Biochemist: How does an antibody grip a site where greasy helical side chains lie beside lysines, arginines and exposed backbone? Our target is the large ribosomal subunit protein eL19 domain-containing protein from a Candidatus Bathyarchaeota archaeon.

Target: MSLKNQRRLAASLLGSGESRIWIDPEETTRVESAITRQEIKSLIDSGRIRLLQKKGVSRHLRFLRDKRQLAPVSYKLLLGMSKGGAFRSRSHVDEYVKAHELQRKR

Starting antibody Fv: VH: EVQLQQSGAELVRPGALVKLSCKASGFTVRNYPMHWVKQRPEQGLEWIGWIFSSYGQIIYDPRFRGKASITADTSSNTAYLQLSSLTSEDAAVYYCATPSPSNHLIMTYWGQGTTLTVSA VL: DIQMTQSPSSLFASLGGKVTITCKASQDISRYLAWFQHKPGKGPRLLIHYASTLQPGIPSRFSGSGSGRDYSFSISNLEPEDIATYYCLQFYANPTFGGGTKLEIK

Computed backbone of the complex, before any changes:
């Protein structure tokens, strides 16, 4: 079963390429049943479909790692989350790191 | 109050497949990494991996790749550990563990353990 | 892969006494170290995290210290309930445990 049509509709609604569309892997059945643009918009509004910010976010995560502000475990966690669509921006990463005590301890 | 309730003891034959469960209460499984840990009496504790299901992240210790499969079911708030091609080396007590809301790195809350026995 | 060398593997002590257990990491783990108590039939109990921070509800007679590669854990004023196996855990990278220390009280 393909999510190609849903991804294309989401990309259109968000003004982006299809490769930047993240679909929550635990909501695949719900997303598959969405047919109309309004249904896809509802999934976007609920956070089940998101626009990825991979390039800027990934570069920021590497910067934090390289500046030794993240332990390897924290970098691995955050990188996996980023690939799954967790972060909208560099500042969102910084907020998350602080809120969940992911800064490297001294 | 966070509680992790694990499935009951399993007795299985070599070569078989088993799926162990860990049901959470007071805690939403998809929102935090859920860990699995293996304990053998002479080998101590070994980390198997974690699942952070909101973001599709699953990480395994290399020693368990191909042996272990970690999944989660958000509707039942349950994490699973599947072990394949069982041998005597897989006989152990298996624990699930989860962090606190304030720190995603530390295995703060633990289940009671599930004993897996592998015998001919 | 970070190896944790825990010493001693077993020890005997008297009620009211003090014991010290050590863990040495194969590399600097920046105080990303936890100590656990484990009794048969139960899951491990977190005592100390980030090398020295006592978990809420844990008696102050438990303590931890160390940095870099070298860490220690002490129990003072030993009580019968302290009979258990104790483990260190590094969580700087993929978690690994020390070999454990079985504490018996005479």
């Amino acid at each position: 079963m393909s999510l190609k049509n849903q991804r294309r509709l989401a990309a259109s609604l968000l003004g982006s390429g299809e490769s930047r569309i993240w679909i929550d892997p635990e909501e695949t059945t719900r997303v598959e049943s969405a047919i109309t643009r309004q249904e896809i918009k509802s999934l976007i509004d609920s956070g089940r479909i998101r626009l990825l910010q991979k390039k800027g976010v990934s570069r920021h995560l590497r910067f934090l790692r390289d500046k030794r502000q993240l332990a390897p475990v924290s970098y691995k966690l955050l990188l996996g989350m980023s690939k799954g669509g967790a972060f909208r921006s560099r500042s969102h990463v910084d907020e998350y790191v602080k809120a969940h005590e992911l800064q490297r301890k001294r | 109050e966070v509680q992790l309730q694990q499935s009951g003891a399993e007795l299985v034959r070599p070569g078989a497949l088993v799926k162990l469960s860990c049901k959470a209460s007071g805690f939403t499984v998809r929102n935090y990494p859920m860990h699995w840990v293996k304990q053998r009496p002479e080998q101590g504790l070994e980390w198997i991996g974690w699942i952070f299901s909101s973001y599709g992240q699953i990480i395994y210790d290399p020693r368990f790749r191909g042996k272990a499969s970690i999944t989660a079911d958000t509707s039942s708030n349950t994490a699973y550990l599947q072990l394949s091609s069982l041998t005597s080396e897989d006989a152990a007590v298996y624990y699930c563990a989860t962090p606190s809301p304030s720190n995603h790195l530390i295995m703060t809350y633990w289940g009671q353990g599930t004993t897996l026995t592998v015998s001919a | 892969d970070i190896q944790m060398t825990q010493s001693p593997s077993s020890l005997f002590a008297s009620l009211g006494g003090k014991v010290t257990i050590t863990c040495k990491a194969s590399q600097d783990i920046s105080r990303y170290l936890a100590w656990f108590q484990h009794k048969p039939g139960k899951g491990p109990r977190l005592l100390i995290h980030y090398a020295s921070t006592l978990q809420p509800g844990i008696p102050s007679r438990f303590s931890g210290s160390g940095s870099g590669r070298d860490y220690s854990f002490s129990i003072s004023n030993l009580e019968p309930e302290d009979i258990a196996t104790y483990y260190c855990l590094q969580f700087y990278a993929n978690p690994t445990f020390g070999g454990g220390t079985k504490l018996e009280i005479k």

Structural biologist: It has to bury nonpolar surface while satisfying the polar groups it covers. All structures and binding outcomes here are computational estimates, not measurements. Numbering is sequential along each chain; antibody residues are marked heavy or light, and unmarked ones are the target's.

Biochemist: What does heavy H104F do in CDR-H3?

Structural biologist: It ranks about the same, so the start remains the running best. Phenylalanine still lies against H100, but trades histidine's hydrogen bonds to Y96 and H100 for contact with L77, apparently an even exchange.

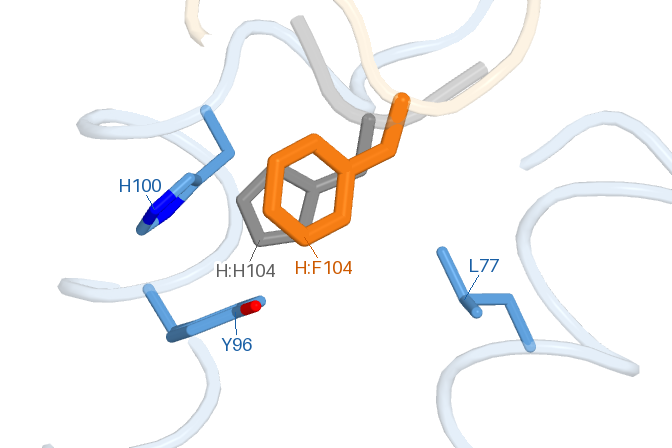
Heavy H104F beside L77, Y96 and H100, with the old side chain gray, the new one orange and target residues blue. Dashes in these pictures mark polar contacts in a single prediction; a bond that most other predictions lack is treated as absent in the text.

Biochemist: And heavy H104D + light N94D?

Structural biologist: This variant ranks better and becomes the running best. Heavy D104 keeps the hydrogen bonds to Y96 and H100 and reaches L77. In CDR-L3, light D94 turns a hydrogen bond with K76 into a salt bridge. Charge pairing plausibly helps, though neither change is isolated.

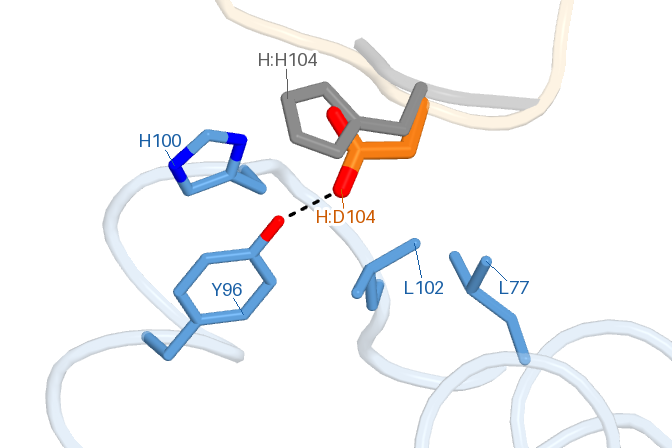
Heavy H104D with L77, Y96, H100 and L102.

Biochemist: What about heavy N103K?

Structural biologist: It ranks far worse. The asparagine has no steady contact, and lysine only grazes H100. The pose shifts, however: heavy W50 and heavy D104 leave L77, and the latter loses its hydrogen bond to Y96. Even a residue without contacts may influence how its neighbours sit.

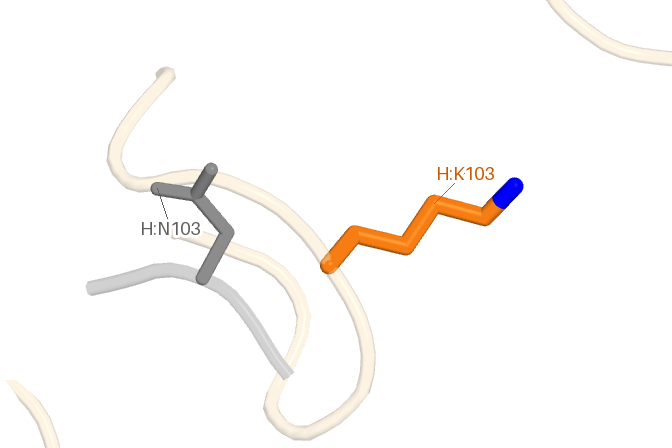
Heavy N103K, with the old binder overlaid on the new pose and no target residue close enough to draw.

Biochemist: Light R31Y, in CDR-L1?

Structural biologist: That is expected to help, and it is carried forward. Arginine hardly reaches R106, whereas tyrosine rests against it, and light S30 gains a hydrogen bond to the K105 backbone. An aromatic ring probably suits this basic tail better than another positive charge.

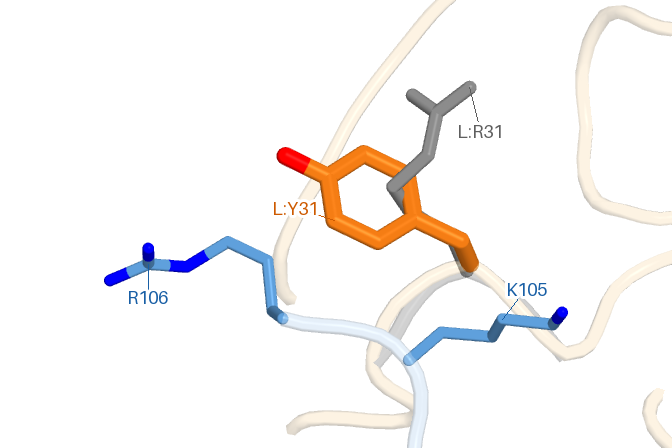
Light R31Y near K105 and R106, with the old binder overlaid on the new pose.

Biochemist: How does heavy F52Y + light S30R fare?

Structural biologist: It ranks worse. In CDR-H2, heavy Y52 preserves contact with L77 and M81. Light R30 gives up serine's hydrogen bond to the K105 backbone, and light Y32 loses its hold on K105 too. That suggests trouble from the arginine, without clearing the tyrosine.

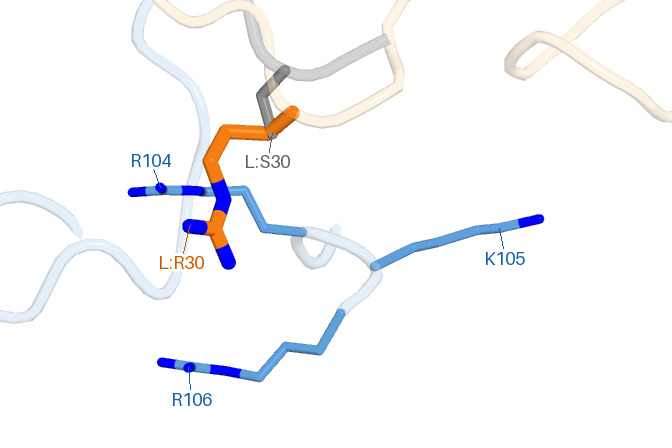
Light S30R beside R104, K105 and R106.

Biochemist: Heavy Q57N + heavy I106F + light Y31R + light D94T?

Structural biologist: Together they rank far worse. No reliable pose emerges, so the new contacts are unknown. In the running best, heavy Q57 bonds to the K76 backbone, light Y31 meets R106 and light D94 pairs with K76, while heavy I106 has no steady partner.

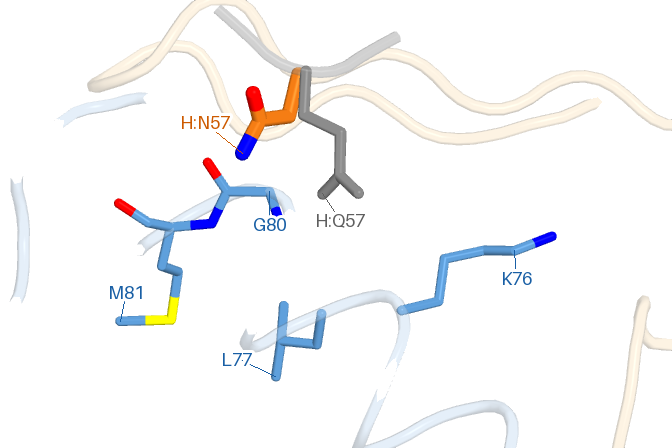
Heavy Q57N overlaid on the earlier pose, near K76, L77, G80 and M81.

Biochemist: And heavy S54A + light Y32L?

Structural biologist: The pair is expected to hurt. Heavy position 54 stays marginal. Leucine merely brushes A71, losing tyrosine's packing and its hydrogen bonds to the Q103 and K105 backbone. Light S30 also releases K105, and heavy R30 loses a salt bridge to D24. New contacts from heavy L105 and light Y50 apparently don't compensate.

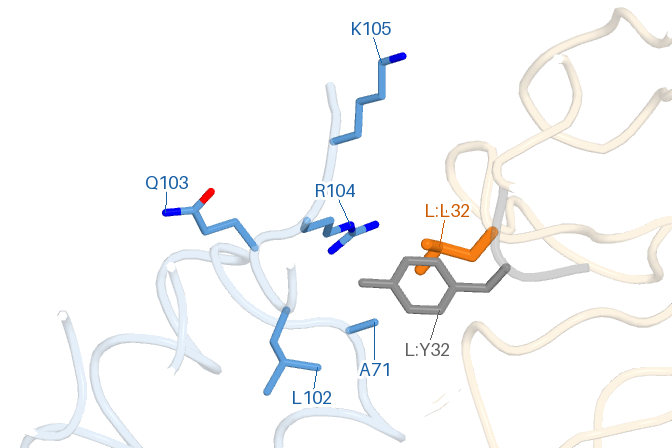
Light Y32L with A71, Q103, R104 and K105.

Biochemist: What of heavy F52L + heavy S54R + heavy D104L + light A93D?

Structural biologist: It ranks better, and all four changes enter the running best. Heavy L104 exchanges hydrogen bonding for nonpolar packing against L77 and H100. Light D93, where alanine made little contact, settles against P72 and forms a salt bridge with K76. Either could outweigh the looser fit of heavy L52 at L77 and M81, and the lost contacts of heavy W50 with V73 and heavy Q57 with K76. Heavy R54 finds no steady partner.

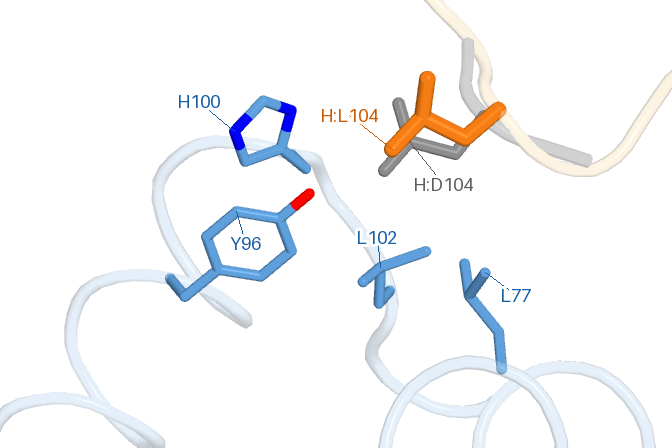
Heavy D104L among L77, Y96, H100 and L102.

Biochemist: Heavy L105P + light Y32L?

Structural biologist: This ranks far worse. Proline keeps L102 but loses V73, and light L32 retains only a faint touch on A71. Both changes withdraw packing from V73, and proline may also constrain CDR-H3. New hydrogen bonds to H100 and E101 don't rescue the variant.

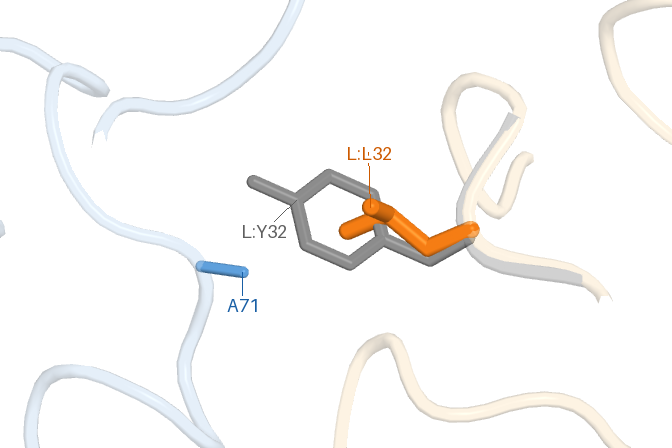
Light Y32L near A71, with the old binder overlaid on the new pose.

Biochemist: What happens with light F91D + light Y92T?

Structural biologist: They are expected to hurt greatly, and the antibody cannot be placed with confidence. Beforehand, light F91 skims V73, while light Y92 covers A71 and P72 and hydrogen-bonds to R104 and the V73 backbone. Removing both rings may undermine CDR-L3's shape as well as its packing.

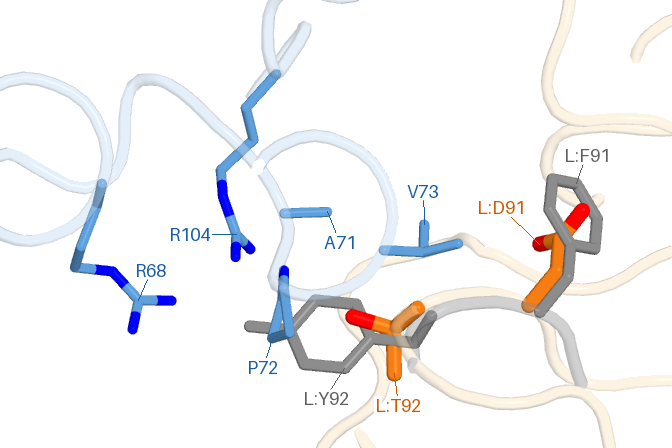
Light F91D + light Y92T with R68, A71, P72, V73 and R104.

Biochemist: Heavy Q57R + heavy L105N + light D93P + light D94Y?

Structural biologist: That ranks far worse, also without a trustworthy pose. It replaces the glutamine at G80, the leucine against V73 and L102, and the acids paired with K76. Any of those losses could matter.

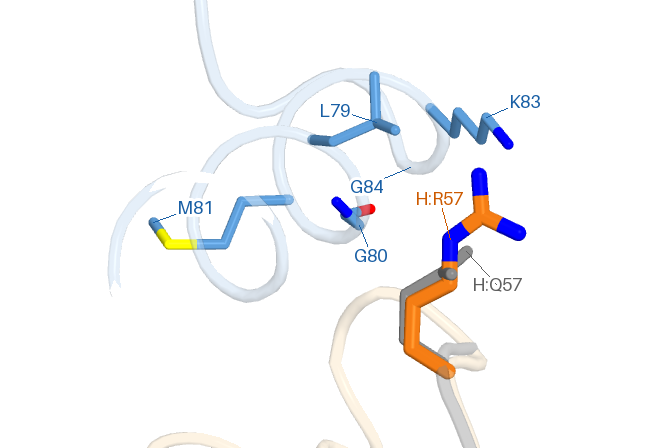
Heavy Q57R overlaid on the earlier pose, near G80, M81, K83 and G84.

Biochemist: And heavy Y55N + light Y32R + light F91L + light D94E?

Structural biologist: The combination ranks far worse. In a shifted pose, heavy N55 meets G80 and K83 instead of M81, G84 and A86. Light R32 keeps only the bond to the Q103 backbone. Light L91 remains peripheral and light E94 still pairs with K76, so lost aromatic packing is a possible cause.

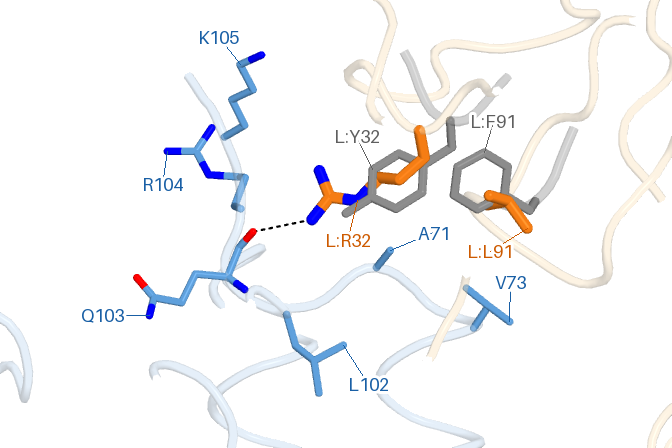
Light Y32R + light F91L with A71, V73, Q103 and K105.

Biochemist: What does light D93G do?

Structural biologist: It ranks worse. Glycine loses the K76 salt bridge and most of the contact with P72. This single change supports a contribution from the aspartate even with light D94 present, although extra loop flexibility could also matter.

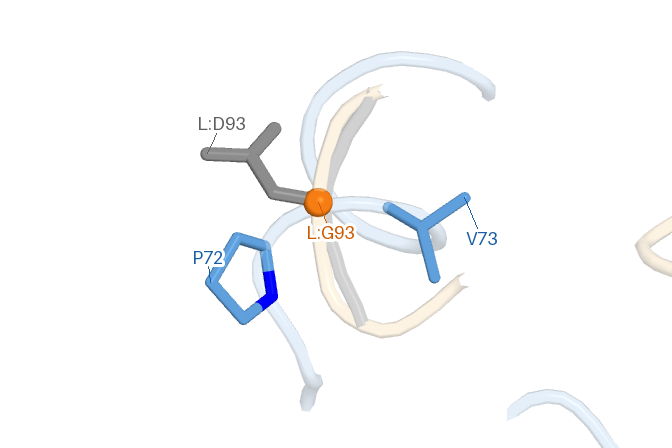
Light D93G near P72 and V73, with the old binder overlaid on the new pose.

Biochemist: Heavy L52F + heavy L104F + light D93L + light D94P?

Structural biologist: Those are expected to hurt badly. Heavy F52 regains L77 and M81, and heavy F104 keeps L77 and H100. Light L93 touches P72 and light P94 touches K76, but neither offers a charge. Added packing seems a poor substitute for the salt bridges.

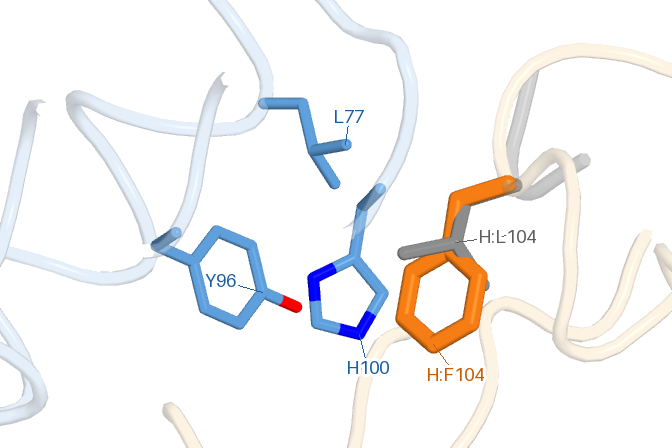
Heavy L104F beside L77, Y96 and H100.

Biochemist: How about light Y92Q + light D94E?

Structural biologist: It ranks worse. Glutamate preserves the K76 salt bridge, and glutamine keeps the backbone-to-backbone bond with V73. The ring's contacts with A71, P72 and R104 disappear, which is the likelier explanation.

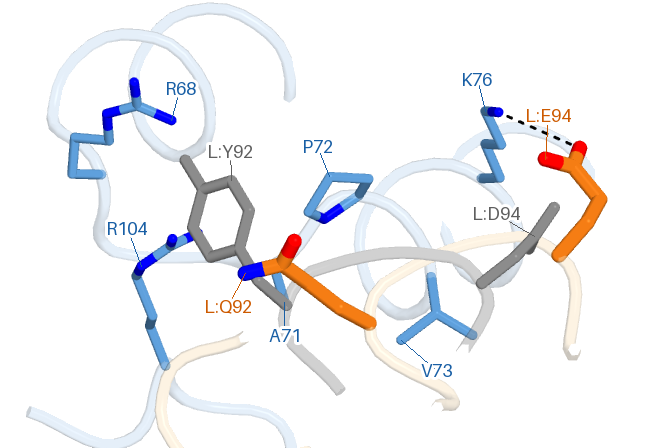
Light Y92Q + light D94E with A71, P72, V73, K76 and R104.

Biochemist: And light Y32S?

Structural biologist: It ranks about level, leaving the running best unchanged. Serine makes no steady contact and light Y92 loses its bond to R104, but heavy Q57, heavy P101 and heavy N103 gain hydrogen bonds to K76, H100 and E101, respectively. These may compensate, so losing this tyrosine cannot by itself be assumed to explain the earlier setbacks.

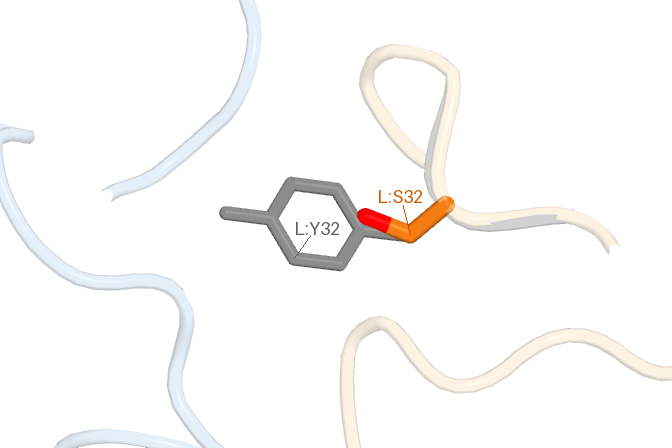
Light Y32S, with the old binder overlaid on the new pose and no target residue close enough to draw.

Biochemist: Heavy Y55K + light Y50R + light Y92F + light D94G?

Structural biologist: This variant ranks far worse. Light R50 still meets K105, and light F92 keeps its packing, though not the hydrogen bond to R104. Heavy K55 abandons the M81 patch and sits near the target's like-charged R50, while light G94 forfeits its salt bridge. A more positive binder probably suits this basic surface poorly.

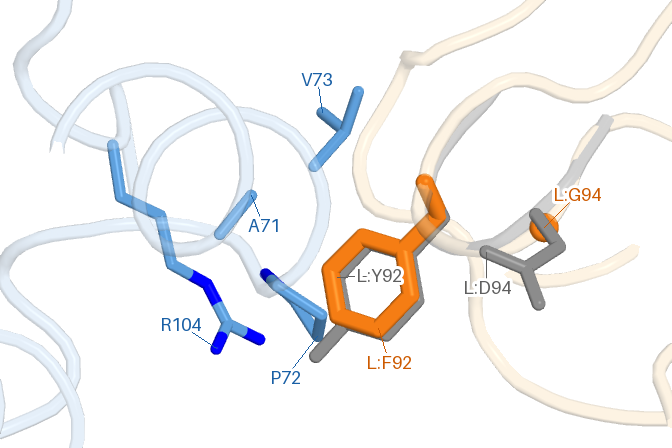
Light Y92F + light D94G near A71, P72, V73 and R104, with the old binder overlaid on the new pose.

Biochemist: What about heavy L104F + light Y32P?

Structural biologist: It ranks far worse. Phenylalanine retains L77 and H100, while proline has no steady contact. The pattern resembles the tolerated light S32, so contacts don't explain the drop. Proline may strain CDR-L1, but it isn't tested alone.

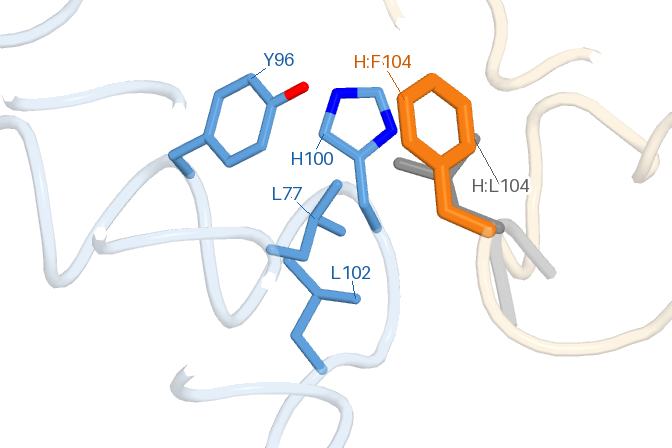
Heavy L104F near L77, Y96, H100 and L102, with the old binder overlaid on the new pose.

Biochemist: Which design comes out best overall?

Structural biologist: The one carrying heavy F52L + heavy S54R + heavy H104L + light R31Y + light A93D + light N94D. It ranks far better than the start, with a confidently predicted interface.

Its sequence: VH: EVQLQQSGAELVRPGALVKLSCKASGFTVRNYPMHWVKQRPEQGLEWIGWILSRYGQIIYDPRFRGKASITADTSSNTAYLQLSSLTSEDAAVYYCATPSPSNLLIMTYWGQGTTLTVSA VL: DIQMTQSPSSLFASLGGKVTITCKASQDISYYLAWFQHKPGKGPRLLIHYASTLQPGIPSRFSGSGSGRDYSFSISNLEPEDIATYYCLQFYDDPTFGGGTKLEIK

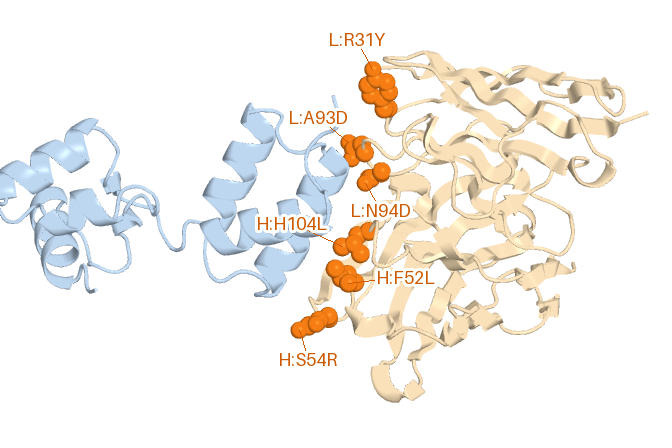
The final complex, with the target pale blue, the binder pale orange and side chains that differ from the start as orange spheres.

Biochemist: So what does this target want from a binder?

Structural biologist: The predictions favor acids at light 93 and 94 to pair with K76, and tyrosine at light 31 against R106; single changes support light D93 and light Y31 directly. On evidence from combined changes, they also favor aromatic rings at light 92, over A71 and P72, and at heavy 55, over M81, G84 and A86, plus leucine at heavy 105 against V73 and L102. Heavy 104 accommodates polar or nonpolar side chains, with leucine in the best design. Heavy Q57 holds G80, and light Y32 and light Y50 meet K105, although serine is tolerated at light 32. The predictions argue against stripping the acids near K76, adding positive charge at heavy 103 or beside the basic tail, and, less certainly, putting proline into the contacting loops.